Student: How does a binder grip a site where greasy leucine and isoleucine side chains sit among charged aspartates and lysines? The target is pyridoxamine 5'-phosphate oxidase from Gammaproteobacteria: MPKRMSISERESFLSEVQVGIVGIDEKKRSPRIVPLWYSFDPNIGITIIVKESSKKLKLLKLAMRFSICVQKATLPYKHVSVQGPIVDIRPCDDLIDLSKMVYRYMGDVAGTEYLNERSPEKSVVLVMKPEKWITADYT

The starting design is a 69-residue minibinder: MSKEEEDKLKKSLKIIMKNIKKYTASDLKAFKRYARHLLKNGKYSNPEVKELLKEVIRSFKKELKKRKQ

The predicted pose of the binder on its target:
Amino acid sequence: MPKRMSISERESFLSEVQVGIVGIDEKKRSPRIVPLWYSFDPNIGITIIVKESSKKLKLLKLAMRFSICVQKATLPYKHVSVQGPIVDIRPCDDLIDLSKMVYRYMGDVAGTEYLNERSPEKSVVLVMKPEKWITADYT
Amino acid sequence: MSKEEEDKLKKSLKIIMKNIKKYTASDLKAFKRYARHLLKNGKYSNPEVKELLKEVIRSFKKELKKRKQ
């Protein structure tokens, strides 16, 4: 039987650089499941960034909540799943919001290239307040 | 860079400066990295933007150094 994580353990796990698998409600269909970059701050919540024109954003605005699952894919396995309401939707700022996310996942050189070469399409920041947690630690 | 884009950048830089102590060291390093890139490679019609970038970079360096003791 896996152990449940303490608050500090699940927050530490979410703070590691890992791809989040986001679940978004889709009426009369199975939830949409997409991999996304995310960030976590216990005082803010879970932040994701999506393109303004995306179907993901349309579904997120209709649902006003999402789920995210993060896992360690090598033994011993761990996962954290958390869901909650979206509490902030705002235009993405390239410096304040995007640069942090890009450098977190891509590092200095690749991140700078990404920021220079990306599509000019606008993005949107969404923040979810964690409400319900499901955790497992197979250590 | 358009005037609208310059105005948005200026506002973002001022927001970061006002809240500099609330950001993590990781955030400040990311801001500094991108701000240096913008300073080196951006073309600005308003010299105030370029000077603000320089000021912000100095402030990030000072705050990061302070946190190291």

Tutor: It has to cover the nonpolar patches without stranding charges away from water. All structures and outcomes here are computed by a model, so they are plausible but untested.

The binder's first helix meets the target's loop: Ser12 hydrogen-bonds to Asp93, while Leu13, Ile15 and Ile16 cover Leu95 and Ile96. Its second helix, from Asp27 to His37, reaches the target's helical residues, including Lys100, Tyr103 and Leu115. Throughout, residues numbered above 90 are the target's, and lower ones the binder's.

Student: Do D27Y, A30M, F31Y and Y34I together raise, lower or preserve binding?

Tutor: They lower predicted binding sharply, and the mutant has no reliable placement on the target. The changes remove Asp27's salt bridge to the target's Lys100 and Tyr34's broad contact with Asp94, Leu95, Ser99 and Leu115. Either loss could matter, but neither is isolated.

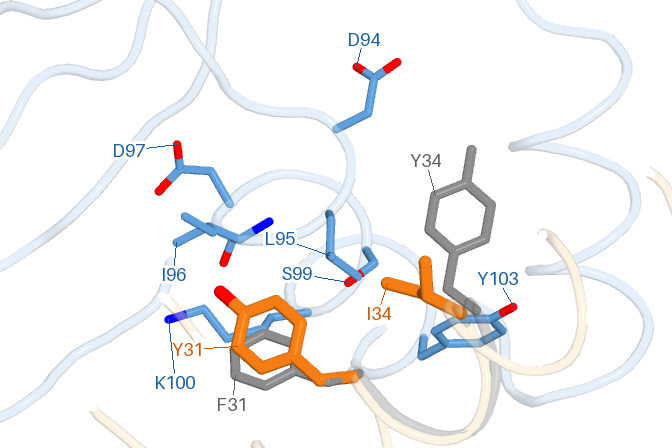
Y34I and F31Y, overlaid on the earlier pose near the target's Leu95, Ser99 and Lys100, with old side chains gray, new ones orange and target residues blue. These views use one predicted model apiece and draw its polar contacts as dashes; only those that persist from model to model count as bonds in the text.

Student: Is I16Q bad news for binding?

Tutor: Yes, the prediction is worse. Gln16, in the first helix, still lies against the target's Leu95 and Ile96, but a polar amide probably suits that greasy pair less well than isoleucine does. The binder's Phe31 also loses touch with Leu95.

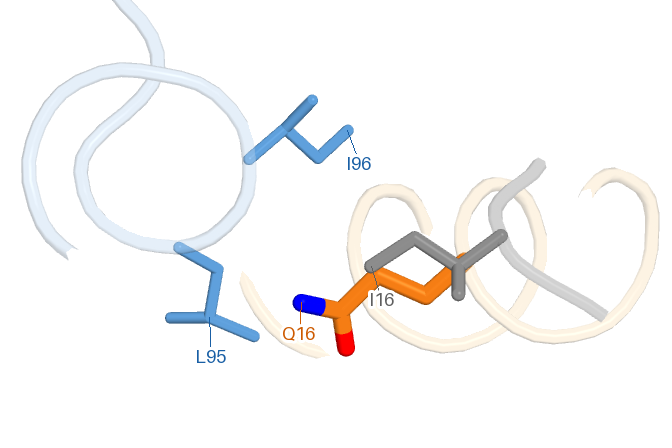
I16Q beside the target's Leu95 and Ile96.

Student: Is the binder improved by I15A, I16M, A30V and Y34S?

Tutor: It appears not; predicted binding is far worse, with no dependable pose. Alanine and serine offer much less surface than Ile15 and Tyr34, which cover the target's Ile96 and Leu95, respectively. Lost packing is plausible, though the other changes may contribute.

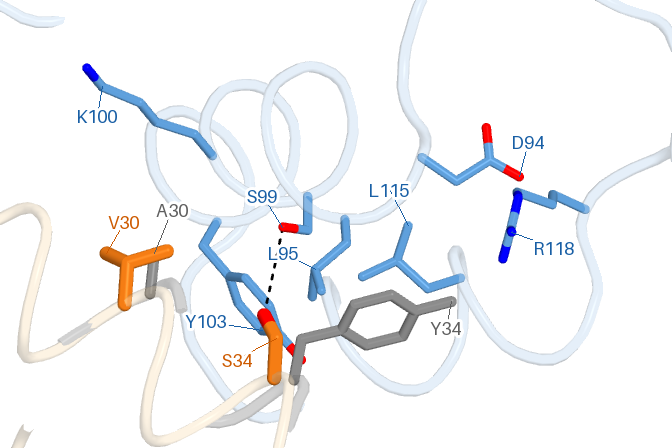
Y34S and A30V near the target's Leu95, Lys100, Tyr103 and Leu115.

Student: Which way does Y23E move binding?

Tutor: Down, in the prediction. Tyr23, in the binder's loop, only grazes the target's Ile96. Glu23 forms a salt bridge with Lys100, while the binder's Ala30 loses contact with that lysine. An exposed ion pair competes with water, so perhaps it cannot repay the loss of the ring.

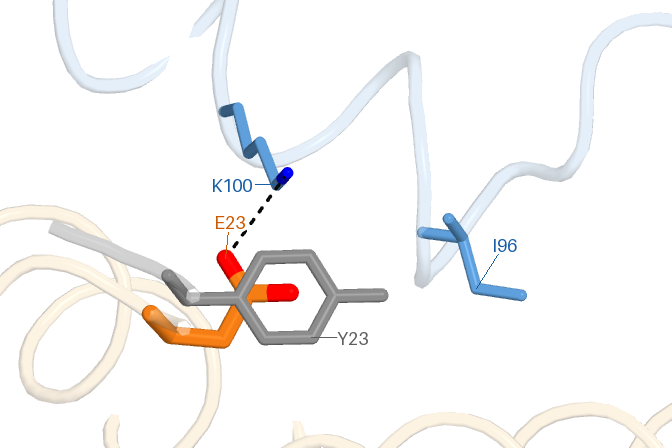
Y23E with the target's Ile96 and Lys100.

Student: Are I15Y, D27G, Y34H and H37Y bad news?

Tutor: Yes, very bad for predicted binding, and no convincing complex emerges. The binder gives up Asp27's salt bridge and His37's hydrogen bond to the target's Asn116, and a smaller, more polar ring replaces Tyr34. Their separate costs are unknown.

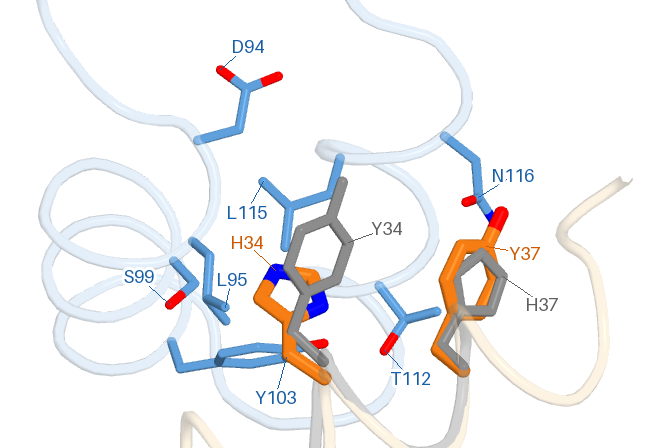
Y34H and H37Y, overlaid on the earlier pose near the target's Leu95, Thr112 and Asn116.

Student: Do L13F, I15F, I16P and D27S improve the design?

Tutor: Apparently not; it fares far worse, and the model cannot place it confidently. Proline lacks the backbone NH that a helix needs, so Pro16 may distort the stretch covering the target's Leu95 and Ile96. Bulky rings and a lost salt bridge are also suspects.

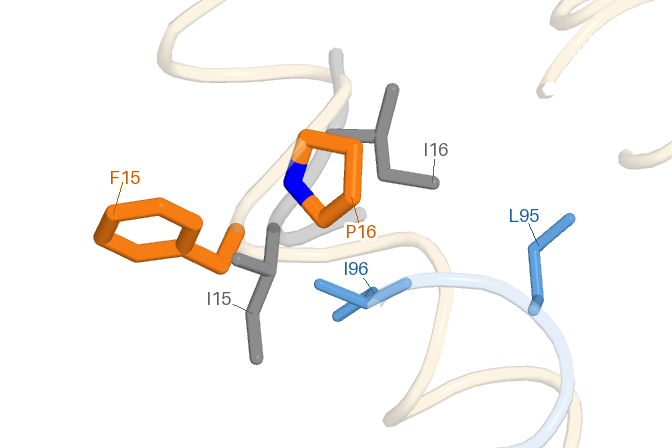
I15F and I16P, overlaid on the earlier pose by the target's Leu95 and Ile96.

Student: Does F31M raise, lower or preserve binding?

Tutor: It raises predicted binding, making this the best design so far. Phe31, in the second helix, touches the target's Leu95, Ile96 and Lys100; Met31 keeps only Leu95 and Ile96. Some contacts elsewhere fade too, so added contact is not the explanation. Flexible methionine may fit this nonpolar patch more comfortably than a rigid ring. Met31 carries forward.

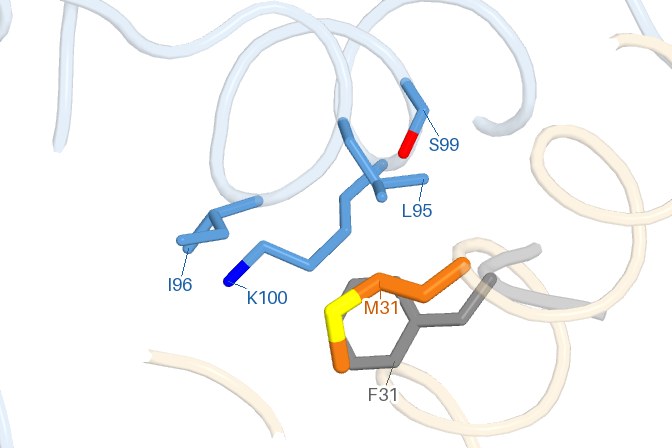
F31M among the target's Leu95, Ile96, Ser99 and Lys100.

Student: Is adding L13I, Y23F, D27G and R33N bad news?

Tutor: Yes, the computed result is much worse, without a trustworthy pose. Asp27 and Arg33 form salt bridges with the target's Lys100 and Asp108, and both disappear. Glycine may also loosen the second helix, but no single cause stands out.

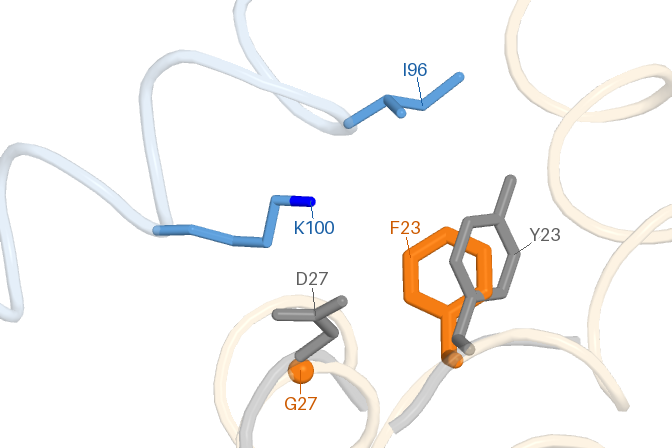
Y23F and D27G, overlaid on the earlier pose near the target's Ile96 and Lys100.

Student: Is the binder improved by S12F, Y23R, M31F and A35F?

Tutor: It appears not; predicted binding falls steeply and the placement is uncertain. Phe12 cannot make serine's hydrogen bond to the target's Asp93, and Arg23 brings positive charge near Lys100. Restoring Phe31 while enlarging Ala35 could also crowd Leu95.

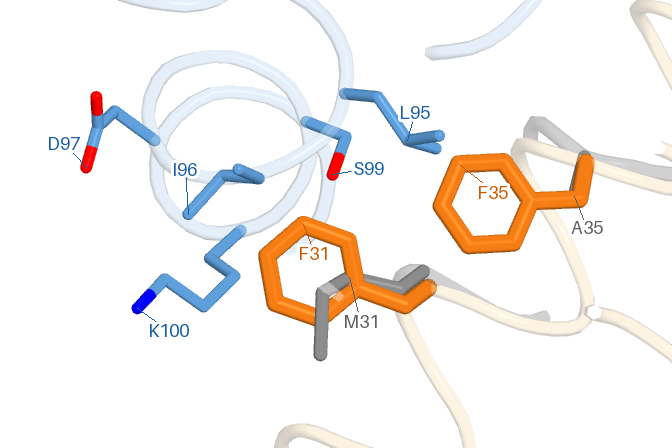
M31F and A35F, overlaid on the earlier pose around the target's Leu95 and Ile96.

Student: What do S26Q, R33L, H37G and N41K do to binding?

Tutor: They raise it in the prediction, and all four join Met31 in the best design so far. All sit in the second helix. Leu33 gives up arginine's salt bridge but still rests on the target's Tyr103 and Asp108, and leucine may suit that aromatic ring well. Gly37 loses histidine's contact with Thr112, while Gln26 and Lys41 just brush Arg104 and Asn116, respectively.

Elsewhere, the binder's Ala30 shifts from Lys100 to Tyr103, and Met31 trades Ile96 for Lys100. No one change can take the credit, but the Asp108 salt bridge looks dispensable here.

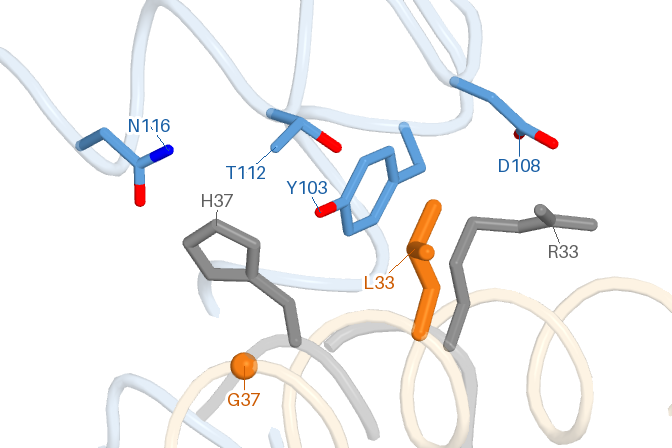
R33L and H37G near the target's Tyr103, Asp108, Thr112 and Asn116.

Student: Are Y23F, D27P, A35L and K41H bad news?

Tutor: Yes, binding is predicted to be far weaker, with no settled pose. Tyr23 and Asp27 both lean on the target's Lys100 in the best design so far. The changes strip their polar groups, and proline may disturb the second helix, though the causes cannot be separated.

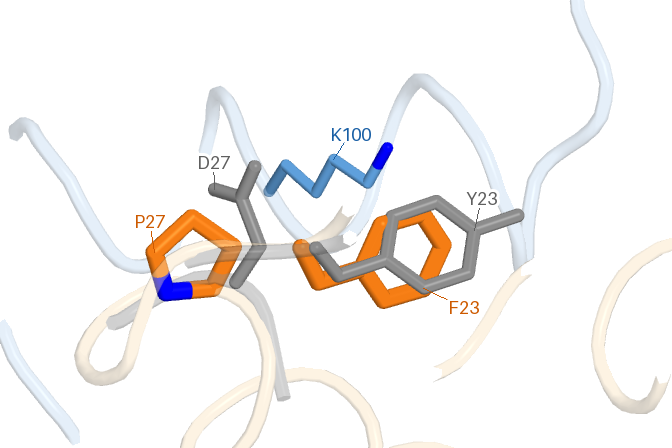
Y23F and D27P, overlaid on the earlier pose beside the target's Lys100.

Student: Does I15Y alone improve the binder?

Tutor: It appears not; modelled binding worsens. Tyr15 touches the target's Ile96 just as Ile15 does, while Lys100 exchanges the binder's Met31 for Ala30. The larger ring may nudge the helices into a poorer fit, but the contacts do not settle it.

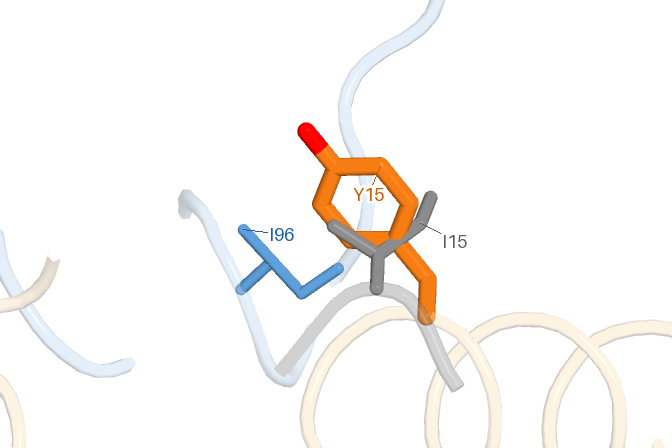
I15Y next to the target's Ile96.

Student: Does A35L raise, lower or preserve binding?

Tutor: It lowers predicted binding. Ala35, in the second helix, scarcely reaches the target's Leu95, whereas Leu35 sits against it. That sounds useful, yet Met31 again loses Lys100. Extra bulk here may displace neighbors that already fit.

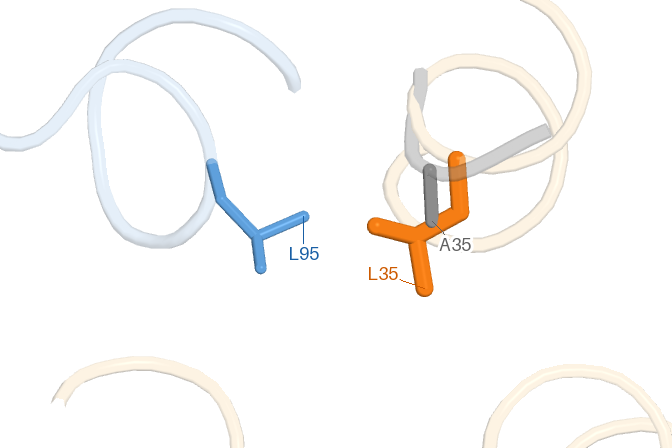
A35L next to the target's Leu95.

Student: Are L13F, D27E, Y34G and K41R bad news?

Tutor: Yes, the prediction is far worse. Phe13 meets the target's Leu95, Glu27 makes a salt bridge with Lys100, and Arg41 hydrogen-bonds to Leu115's backbone. But Gly34 keeps only faint contact with Leu95, Ser99 and Leu115, and loses Asp94. The missing tyrosine is a likely burden, though not necessarily the only one.

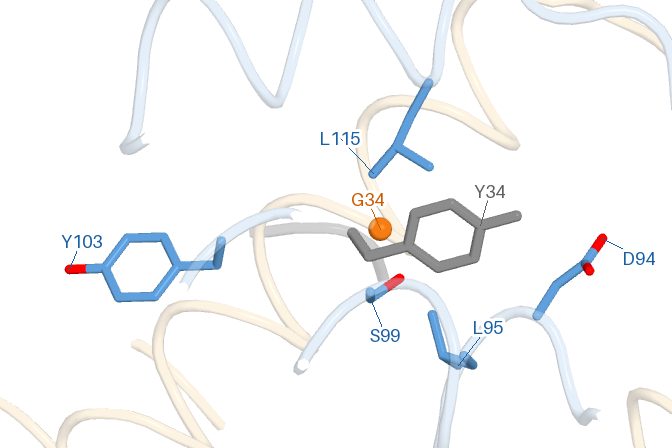
Y34G with the target's Asp94, Leu95, Ser99 and Leu115.

Student: Is the design improved by Y23G, D27G, A30S and L33I?

Tutor: Apparently not; predicted binding drops greatly, and no pose is reliable. The glycines remove side chains that rest on the target's Lys100. Beside Tyr103, serine adds polarity and isoleucine alters the shape. Poorer packing and a floppier binder are both possible.

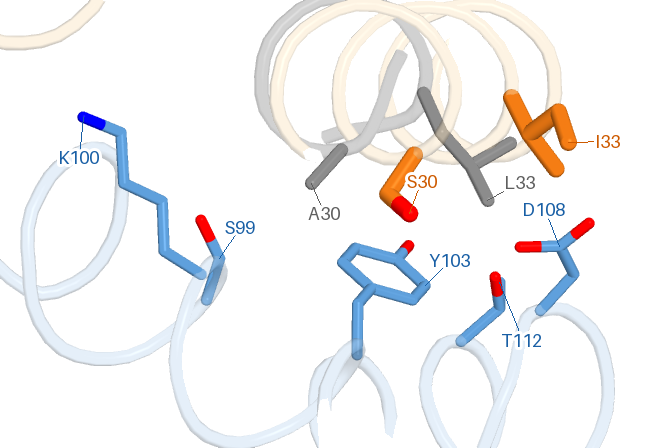
A30S and L33I near the target's Lys100, Tyr103 and Asp108.

Student: Which way does D27Q move binding?

Tutor: Down, according to the model. Gln27 still touches the target's Lys100 and adds a hydrogen bond to Ile96's backbone. However, the binder's Ile15 leaves Ile96, Ala30 leaves Tyr103, and Met31 leaves Lys100. That rearrangement, or losing a negative charge near the lysine, may outweigh the new bond.

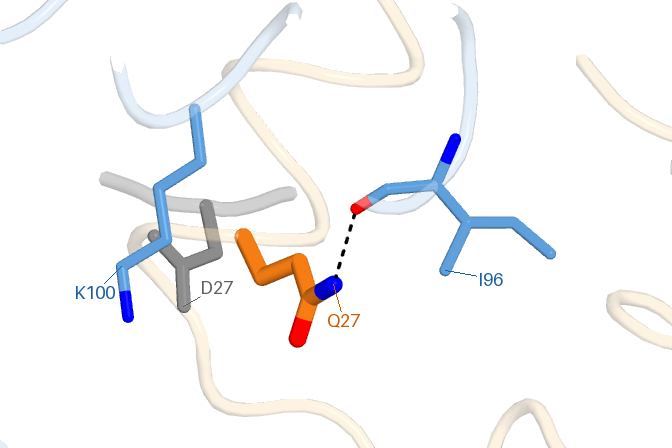
D27Q with the target's Ile96 and Lys100.

Student: Are I15L, D27L, M31K and L33Y bad news?

Tutor: Yes, expected binding is much poorer, and the model finds no clear arrangement. Lys31 would put a charge against the target's greasy Leu95 and close to Lys100, just as Leu27 removes a countercharge. That seems unfavorable, although the other changes cloud the verdict.

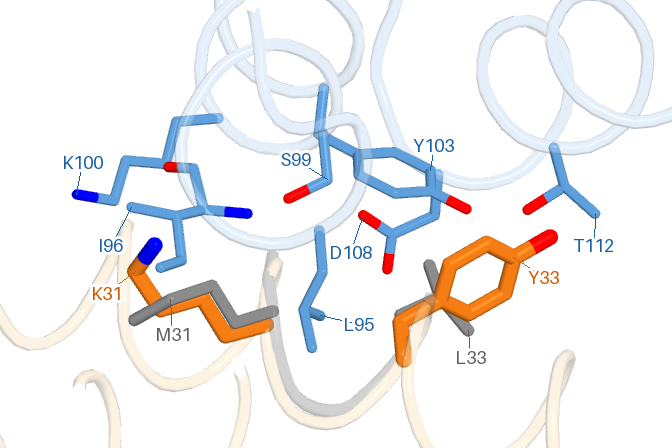
M31K and L33Y, overlaid on the earlier pose near the target's Leu95, Lys100 and Tyr103.

Student: Is the binder improved by L13F alone?

Tutor: It appears not; predicted binding is far worse. Leu13 only skims the target's Leu95, and Phe13 makes no lasting target contact, while Ile15 loses Ile96 and Met31 loses Lys100. The ring may upset how the binder's helices sit together. This also cautions against blaming Y34G alone for the earlier mutant that carried both.

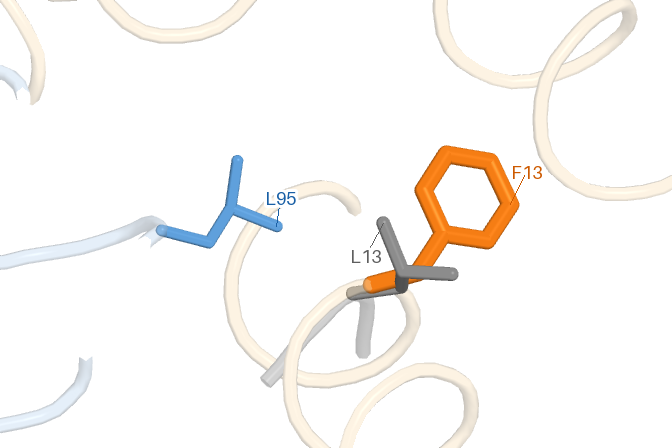
L13F near the target's Leu95.

Student: Which design comes out best overall?

Tutor: The one carrying S26Q, F31M, R33L, H37G and N41K, which has a confidently modelled interface and is predicted to bind far better than the start: MSKEEEDKLKKSLKIIMKNIKKYTAQDLKAMKLYARGLLKKGKYSNPEVKELLKEVIRSFKKELKKRKQ

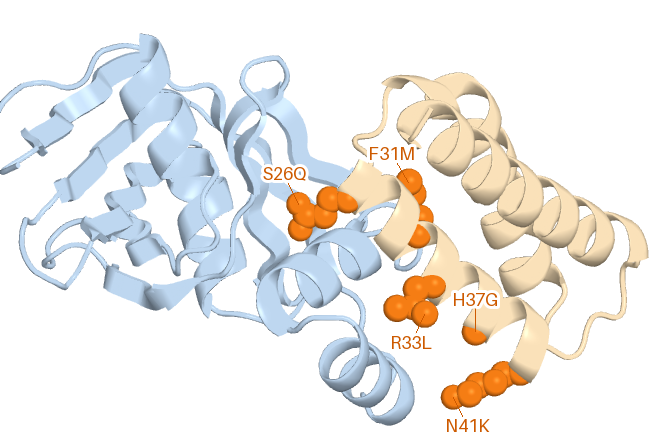
The whole final complex, with the target pale blue, the binder pale orange and side chains that differ from the start as orange spheres.

Student: What does this target want from a binder?

Tutor: The predictions favor aliphatic cover for the target's Leu95 and Ile96, supplied by the binder's Ile15, Ile16 and flexible Met31, with Ser12 hydrogen-bonding to Asp93. They favor keeping Tyr23 and Asp27 against Lys100. Small Ala30 and nonpolar Leu33 meet Tyr103, and Tyr34 spans Asp94, Leu95, Ser99 and Leu115, although those positions are only ever changed in groups.

They disfavor aromatic rings at binder positions 13 and 15, a polar amide at 16 and extra bulk at 35. Prolines in the helices and wholesale loss of contacting side chains also look risky. A new salt bridge or hydrogen bond is no guarantee of progress: the predictions favor a close, uncrowded nonpolar fit with the surrounding contacts left in place.